The target is a plasmid stabilization protein, with the sequence: MKYRLVYTHRAIRDIDALELKVKQRIGKTLLRYESDPLKYAEPLKQSELGSYRFRIGDYRVIFDLEGVQIVVLRVGHRREIYKR

The starting binder is a nanobody (VHH), numbered sequentially along its chain: ELQLVESGGGLVQAGGSLTVSCAASGSTSGINVMGWSRQAPGKERELVAEILSGGYTLYADTVKGRFTISRDNAKNTLYLQMNSLKPEDTAMYYCAAVKLIFSDLGGKYYWGQGTQVTVSG

Structure prediction before any mutation:
């Protein structure tokens, strides 16, 4: 099954706020995870942010799976992303 | 260059319905997400609905259950069906699209000029 990353407007705004080196690291890692997202995913049990997370260093990527789409909902530092 | 043109705004009574449209022309390939934002006088622009290239939709809590976003790919047209309209829905409604810049996940944003929706009563 071939998965595809897609990004919500909020996820794009989250990414745009990051430093360039961080964006590049996250982007490269997400392309690697895209081929087998469930291998790297961690379920989020009681989060309003989304159903799954990737951990990329100190950063987190919150996403849902919709068929073959990896829907990126939020991106941010682990200390900040869970704050409203 | 991608161009977005909204239409369909107008005056409607509270409880009524209205559909706004957004015609996309020019370079329409590579769009990651399209959506509707609105801005009322004295308020910040807020995203009310979005549809991703694969059809996944999201809504602001304030419009969920009343508004429906859809897309006709053959016509390159985005729609927002607005039902059960309230005076608080009065705003300029803007169509937006985002293309991703491949190498660094940056976004290039495209906006229309807006269409006014006024809900009276």
């Amino acid at each position: 099954m071939k998965y595809r990353l897609v990004y919500t407007h909020r996820a794009i705004r989250d990414i745009d706020a990051l430093e360039l080196k961080v964006k590049q690291r996250i982007g490269k890692t997400l392309l690697r995870y895209e081929s087998d997202p469930l291998k790297y995913a961690e379920p989020l049990k009681q989060s309003e942010l989304g159903s799954y997370r990737f951990r990329i260093g100190d950063y987190r990527v919150i996403f849902d799976l919709e068929g073959v789409q990896i829907v990126v909902l939020r991106v941010g530092h682990r200390r900040e992303i869970y704050k409203r | 260059e991608l161009q977005l043109v909204e239409s369909g705004g107008g005056l409607v009574q509270a409880g009524g319905s209205l559909t706004v449209s957004c015609a996309a022309s020019g370079s329409t390939s590579g769009i990651n997400v399209m959506g509707w934002s609105r801005q009322a006088p004295g308020k910040e622009r807020e995203l009310v609905a979005e549809i991703l290239s694969g059809g996944y939709t999201l809504y602001a809590d304030t419009v969920k259950g009343r508004f429906t976003i859809s897309r006709d790919n053959a016509k390159n047209t985005l729609y927002l069906q607005m039902n059960s309209l309230k005076p608080e829905d009065t705003a300029m409604y803007y169509c937006a699209a985002v293309k991703l810049i491949f190498s660094d996940l940056g976004g290039k944003y495209y906006w229309g000029q807006g269409t006014q929706v006024t809900v009276s009563g």

Every structure and binding outcome described here is a computed prediction, and none has been measured.

The first round makes the swap Leu52→Ile in the binder's CDR2, where the leucine rests against Val6, Tyr7 and Thr8 of the target. With this swap, the binder is predicted to bind far less avidly than the starting design, which remains the baseline. No reliable bound arrangement emerges, so the isoleucine's contacts cannot be read. The two side chains match in size and are both hydrophobic, which suggests that shape matters here: isoleucine branches next to the backbone, leucine one carbon farther out.

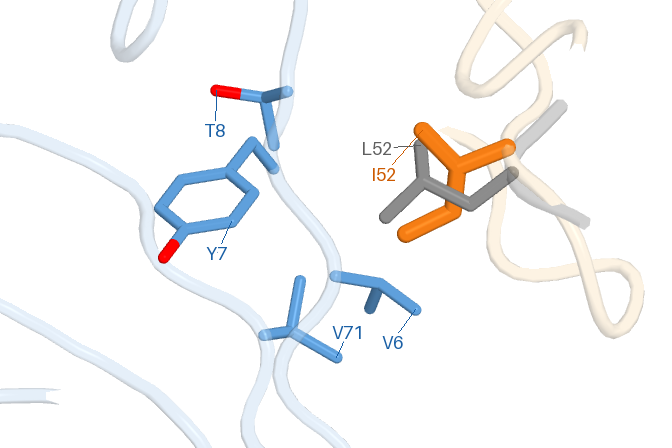
Leu52→Ile, with the old side chain in gray, the new one in orange, and target residues Val6, Tyr7, Thr8 and Val71 in blue. These views use one predicted model apiece and draw its polar contacts as dashes; the text counts only contacts that most of the models share.

The second round stays in CDR2 with Gly54→Leu/Tyr56→Phe. Gly54 only grazes target Gln69, whereas Tyr56 lies across target Glu66 and Val71 and hydrogen-bonds to Asp64. Predicted binding, given these swaps, drops steeply, and the binder can no longer be placed with confidence. Phenylalanine lacks the tyrosine hydroxyl, and leucine adds bulk while restricting the backbone more than glycine does. Either change could be responsible.

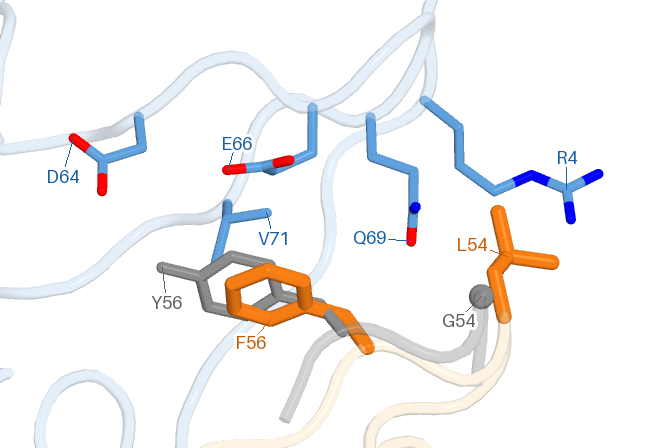
Gly54→Leu/Tyr56→Phe beside target Asp64, Glu66, Gln69 and Val71.

Val33→Gly/Leu52→Lys alters a CDR1 valine that sits lightly against target Tyr7, His9 and Ile12, together with the leucine covering target Val6 to Thr8. When introduced into the baseline, the pair severely impairs modelled binding. The variant has no dependable position on the target. A charged lysine may be costly to bury where leucine lay, and glycine may loosen CDR1, but the round cannot separate these effects.

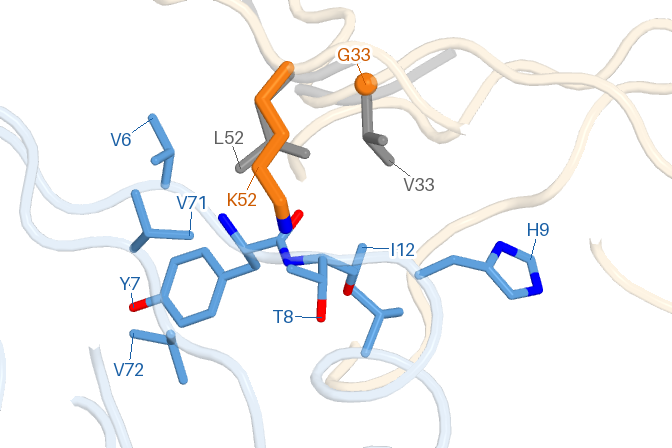
Val33→Gly/Leu52→Lys, with the variant laid onto the earlier design's pose, near target Val6, Tyr7, Thr8, His9 and Ile12.

The fourth round, Tyr56→Trp, changes only the tyrosine that meets target Asp64, Glu66 and Val71. With tryptophan here, the binder is expected to hold the target much less avidly, and the complex is too uncertain for contacts to be assigned. An aromatic ring alone seems insufficient. The larger indole may fit poorly, and like phenylalanine it has no hydroxyl to offer these acidic surroundings.

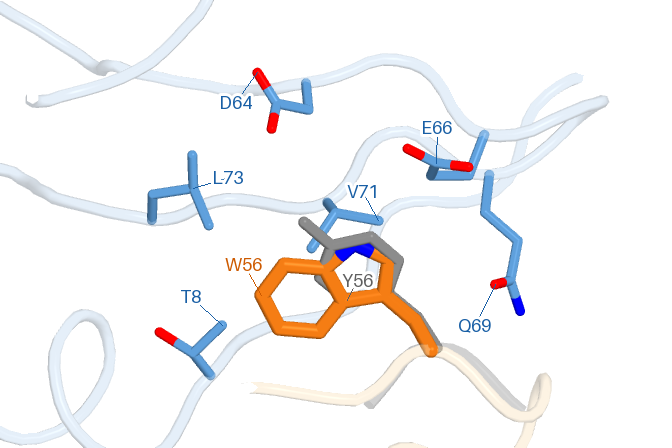
Tyr56→Trp among target Asp64, Glu66, Val71 and Leu73.

In CDR3, Val98→Ser replaces a valine that leans on Ile12 in a target helix. Computed binding, given this swap, drops. Ser98 keeps only a glancing contact with Ile12, and binder Leu100 also loses its hold on that residue, although binder Phe102 now reaches target Gly27. A small polar side chain probably makes a poor partner for the isoleucine, leaving its hydrophobic surface less well covered.

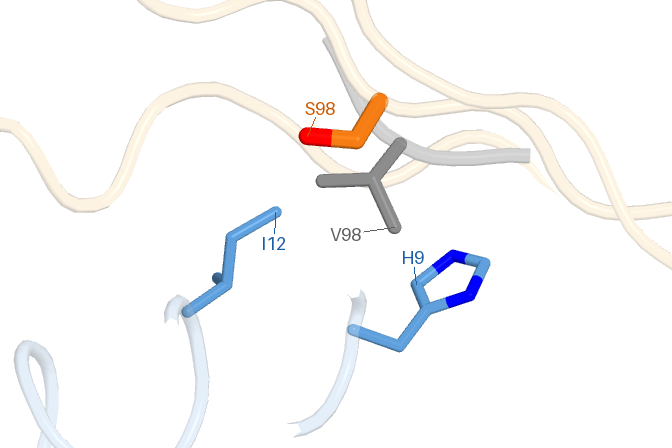
Val98→Ser next to target His9 and Ile12.

The sixth round combines Asn32→Tyr/Leu52→Phe. Asn32, in CDR1, lies against target Tyr7 and hydrogen-bonds to its backbone, while Leu52 touches the same tyrosine and its neighbours. Introduced together, these swaps are predicted to impair binding greatly, and no trustworthy complex results. The added rings may crowd this stretch of the target, and the amide suited to bonding with its backbone is gone, though neither swap can be blamed individually.

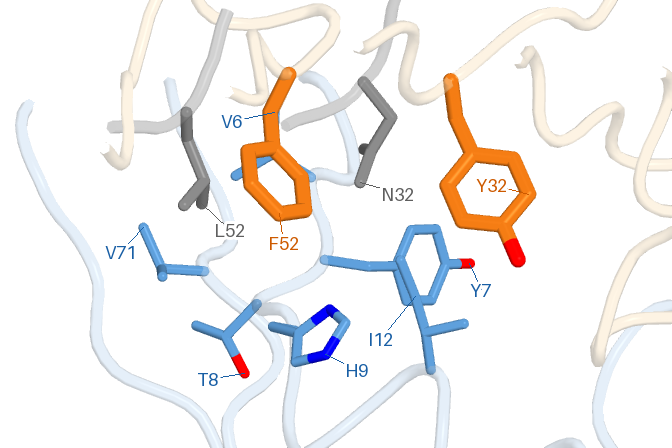
Asn32→Tyr/Leu52→Phe around target Val6, Tyr7 and Thr8.

Ser53→Glu exchanges a CDR2 serine that hydrogen-bonds to target Arg4. With glutamate, the binder may well bind much as before, according to the prediction, and the baseline is kept. Glu53 only skims target Arg4 and Val6. The opposite charges might have been expected to pair, but no salt bridge appears, and the serine's hydrogen bond seems to contribute little.

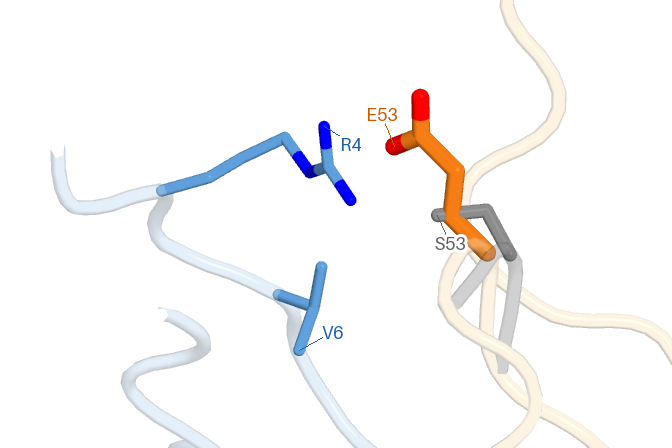
Ser53→Glu facing target Arg4 and Val6.

The eighth round, Leu52→Val, shortens the side chain that spans target Val6, Tyr7 and Thr8. Modelled binding drops, though less than it does with isoleucine. Val52 still meets Val6 and Thr8 but loses Tyr7, while the backbones of binder Ser53 and Gly107 gain hydrogen bonds to target Gln69 and Asp16, respectively. Leucine's reach to Tyr7 appears to be worth more than these additions. Valine shares isoleucine's early branch, and the contacts do not explain why it is better tolerated.

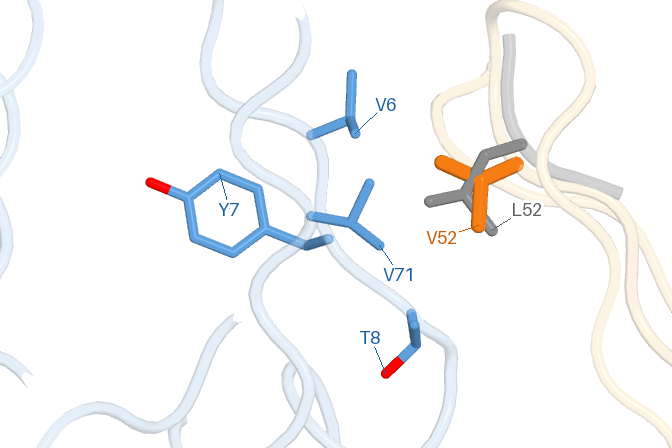
Leu52→Val against target Val6, Tyr7, Thr8 and Val71.

Farther along CDR2, Leu58→Tyr replaces a leucine that abuts target Thr8. When introduced into the baseline, this swap sharply impairs predicted binding. The binder finds no well-defined placement, so the cause is uncertain, but the space beside Thr8 may be too confined for a long, rigid phenol group.

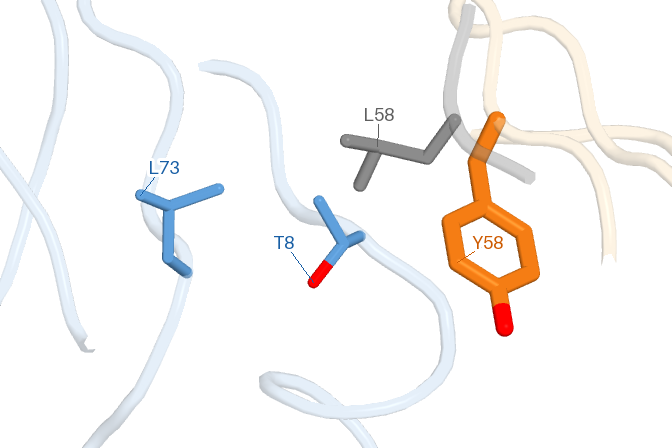
Leu58→Tyr near target Thr8 and Leu73.

The tenth round is Asn32→Leu/Leu100→Tyr. Asn32 contacts target Tyr7 and bonds to its backbone, and Leu100, in CDR3, lies against target Tyr7 and Ile12. With both swaps, the binder is expected to bind less avidly. Leu32 merely brushes Tyr7 and Ile12, and Tyr100 makes no lasting contact. The rest of CDR3 shifts: Ile101 takes up target Tyr7 and Ile12 and Phe102 meets Tyr7, while Leu105 leaves target Ile15 and Gly27 and Tyr109 leaves Ile12. The missing hydrogen bond, the rearranged loop or both may account for the decline.

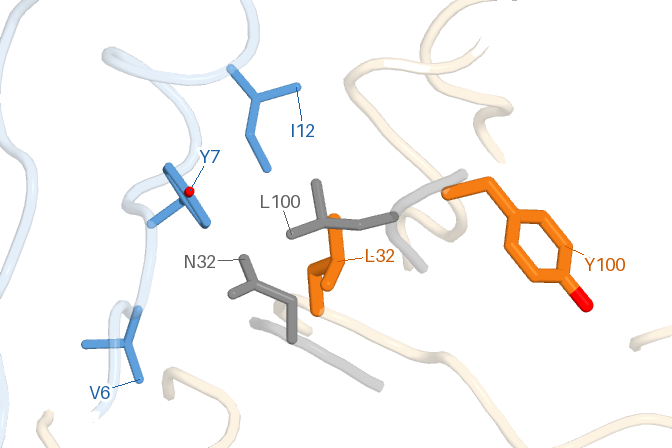
Asn32→Leu/Leu100→Tyr beside target Val6, Tyr7 and Ile12.

Ser53→Tyr again removes the serine that bonds to target Arg4. Computed binding, given this swap, stays about level, so the starting design is still the baseline. Tyr53 lies along target Arg4 and Val6, trading a hydrogen bond for packing. Since serine, glutamate and tyrosine fare alike, this position probably sits at a permissive edge of the interface.

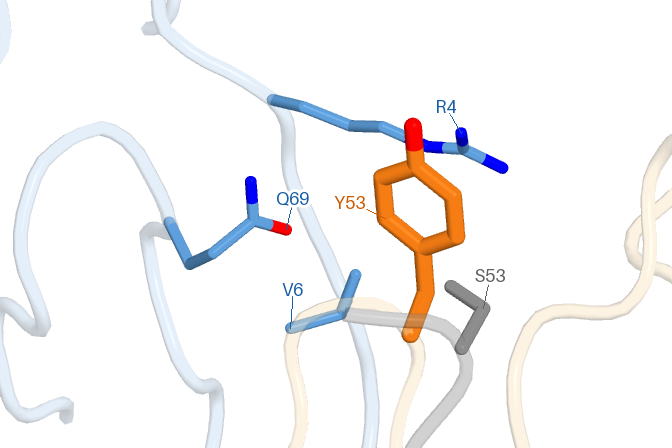
Ser53→Tyr with target Arg4, Val6 and Gln69.

The twelfth round, Asp104→Ile, concerns a CDR3 aspartate in only faint contact with target Leu20, Lys23 and Gln24. When introduced into the binder, this swap improves predicted binding, and the variant becomes the baseline. Ile104 settles against target Tyr7, Ile15, Ile26 and Gly27. Its neighbour Leu105 gives up Ile15 and Gly27 for target Lys23, which it both touches and hydrogen-bonds through its own backbone, and the backbone of binder Gly54 gains a bond to target Gln69. The likely reason is that isoleucine can occupy a largely nonpolar patch where burying a carboxylate would be costly.

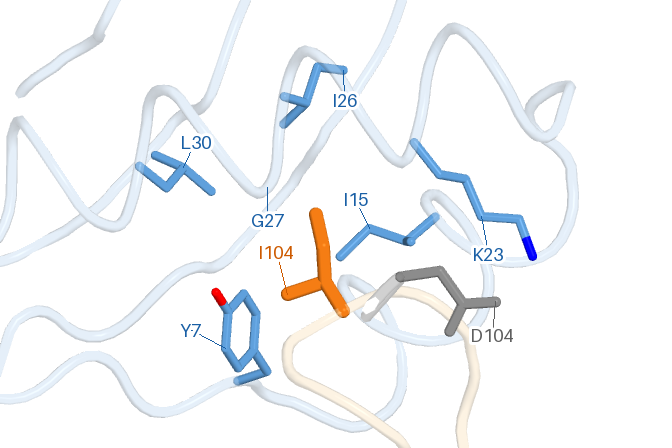
Asp104→Ile, with the old binder laid onto the new pose, among target Tyr7, Ile15, Lys23, Ile26 and Gly27.

On the baseline carrying Ile104, the next round makes Met34→Leu/Tyr109→Leu. Met34, in CDR1, scarcely reaches target His9, and Tyr109, in CDR3, rests on target Ile12. With these swaps, the binder is predicted to bind far less avidly, and its position on the target becomes uncertain. Leucine may cover Ile12 less well than the ring does. Residue 34 usually points into a nanobody's core, however, so disturbed support for CDR1 is also plausible.

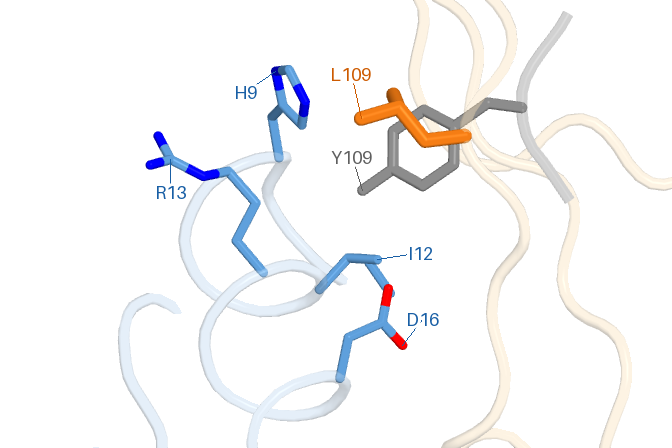
Tyr109→Leu near target His9, Ile12, Arg13 and Asp16.

Gly107→Phe places a side chain at a CDR3 position that has only marginal contact with target Asp16. Modelled binding, given this swap, rises, and Phe107 joins Ile104 in the baseline. The ring presses against target Tyr7, Ile12 and Ile15. Around it, binder Leu105 gains Tyr7, Ile15 and Ile26, while binder Ile104 yields Tyr7 and Ile15 and binder Leu100 yields Ile12. Phenylalanine probably covers hydrophobic surface that glycine cannot, with the rest of the loop redistributing over the same patch.

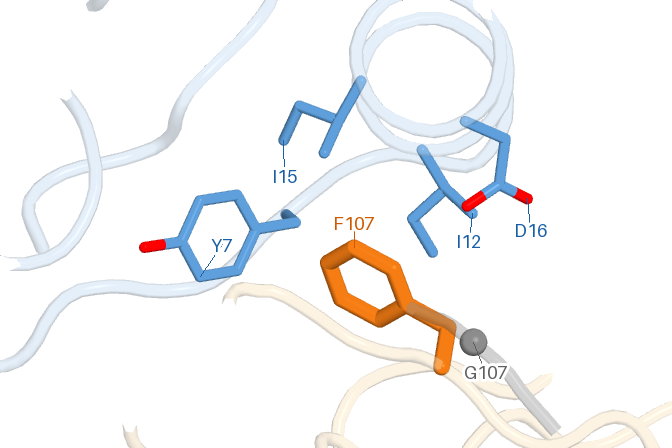
Gly107→Phe beside target Tyr7, Ile12, Ile15 and Asp16.

The fifteenth round is Gly35→Ala/Tyr109→Trp. Gly35, in CDR1, lies just within reach of target His9, and Tyr109 still sits on target Ile12. When introduced into the baseline, the pair impairs computed binding and is not retained. Trp109 contacts both His9 and Ile12, whereas Ala35 has no consistent partner. Elsewhere in the binder, Val33 loses its packing with His9, Glu50 loses a hydrogen bond to that histidine, and Tyr56 loses its bond to target Asp64. Extra bulk from either swap may disturb the fit around His9.

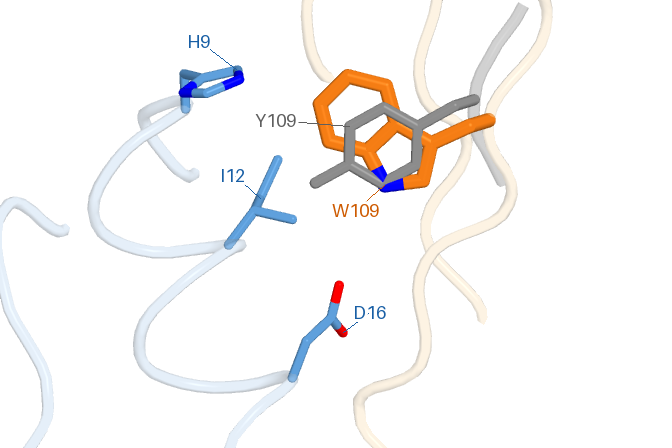
Tyr109→Trp with target His9, Ile12 and Asp16.

Phe102→Ser/Gly106→Glu falls within CDR3, where Phe102 touches target Leu31 and Gly106 makes no stable contact. With these swaps, the binder is expected to bind more avidly, and both are carried forward. Neither Ser102 nor Glu106 engages the target steadily, so the contacts do not explain the gain. Either might favour a loop conformation that presents the hydrophobic residues well, but this is conjecture.

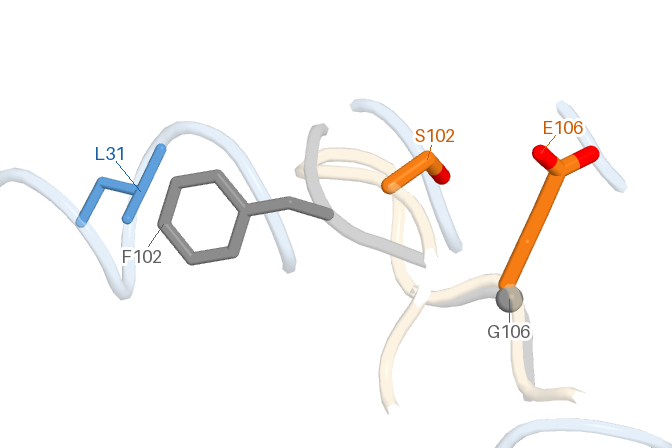
Phe102→Ser/Gly106→Glu shown with target Leu31.

The best design overall carries Phe102→Ser/Asp104→Ile/Gly106→Glu/Gly107→Phe. Its interface is modelled with confidence, and it is predicted to bind far better than the starting design. Its sequence is: ELQLVESGGGLVQAGGSLTVSCAASGSTSGINVMGWSRQAPGKERELVAEILSGGYTLYADTVKGRFTISRDNAKNTLYLQMNSLKPEDTAMYYCAAVKLISSILEFKYYWGQGTQVTVSG

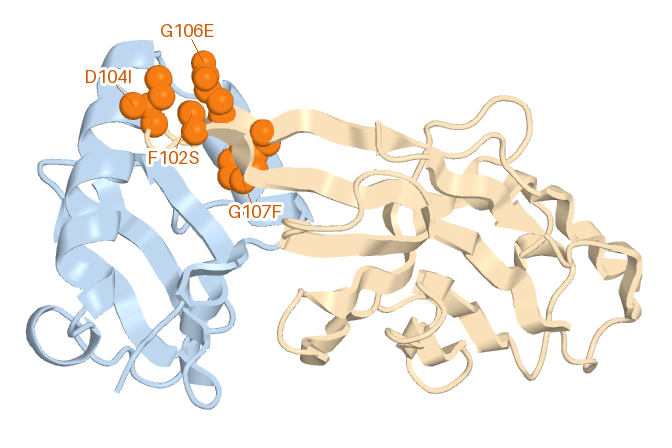
The whole final complex, with the target in pale blue, the binder in pale orange, and the side chains that differ from the start as orange spheres.

Taken together, the predictions favour a binder whose CDR3 lays hydrophobic side chains over target Tyr7 and the helical residues Ile12, Ile15, Ile26 and Gly27. In the best design, binder Leu105 and Phe107 cover most of this surface, Val98 and Tyr109 also meet Ile12, and Tyr109 hydrogen-bonds to target Asp16. Isoleucine is preferred to aspartate at binder position 104, although it ends up against target Gln24. Polar side chains are accommodated at positions 102 and 106, which lack steady contact with the target.

Along target Val6 to His9 and the nearby strand, the predictions favour keeping the original fit. Binder Asn32 and Glu50 supply polar groups for the target backbone, Val33 and framework Leu47 lie against His9, Leu52 spans Val6 to Thr8, Leu58 meets Thr8, and Tyr56 covers Glu66 and Val71. Binder position 53 accepts quite different side chains without evident benefit. The changes to avoid are reshaping Leu52, enlarging Tyr56 or Leu58, and putting a small polar residue at position 98. Replacing Asn32 or Tyr109 also looks unfavourable, although that evidence comes only from combined swaps.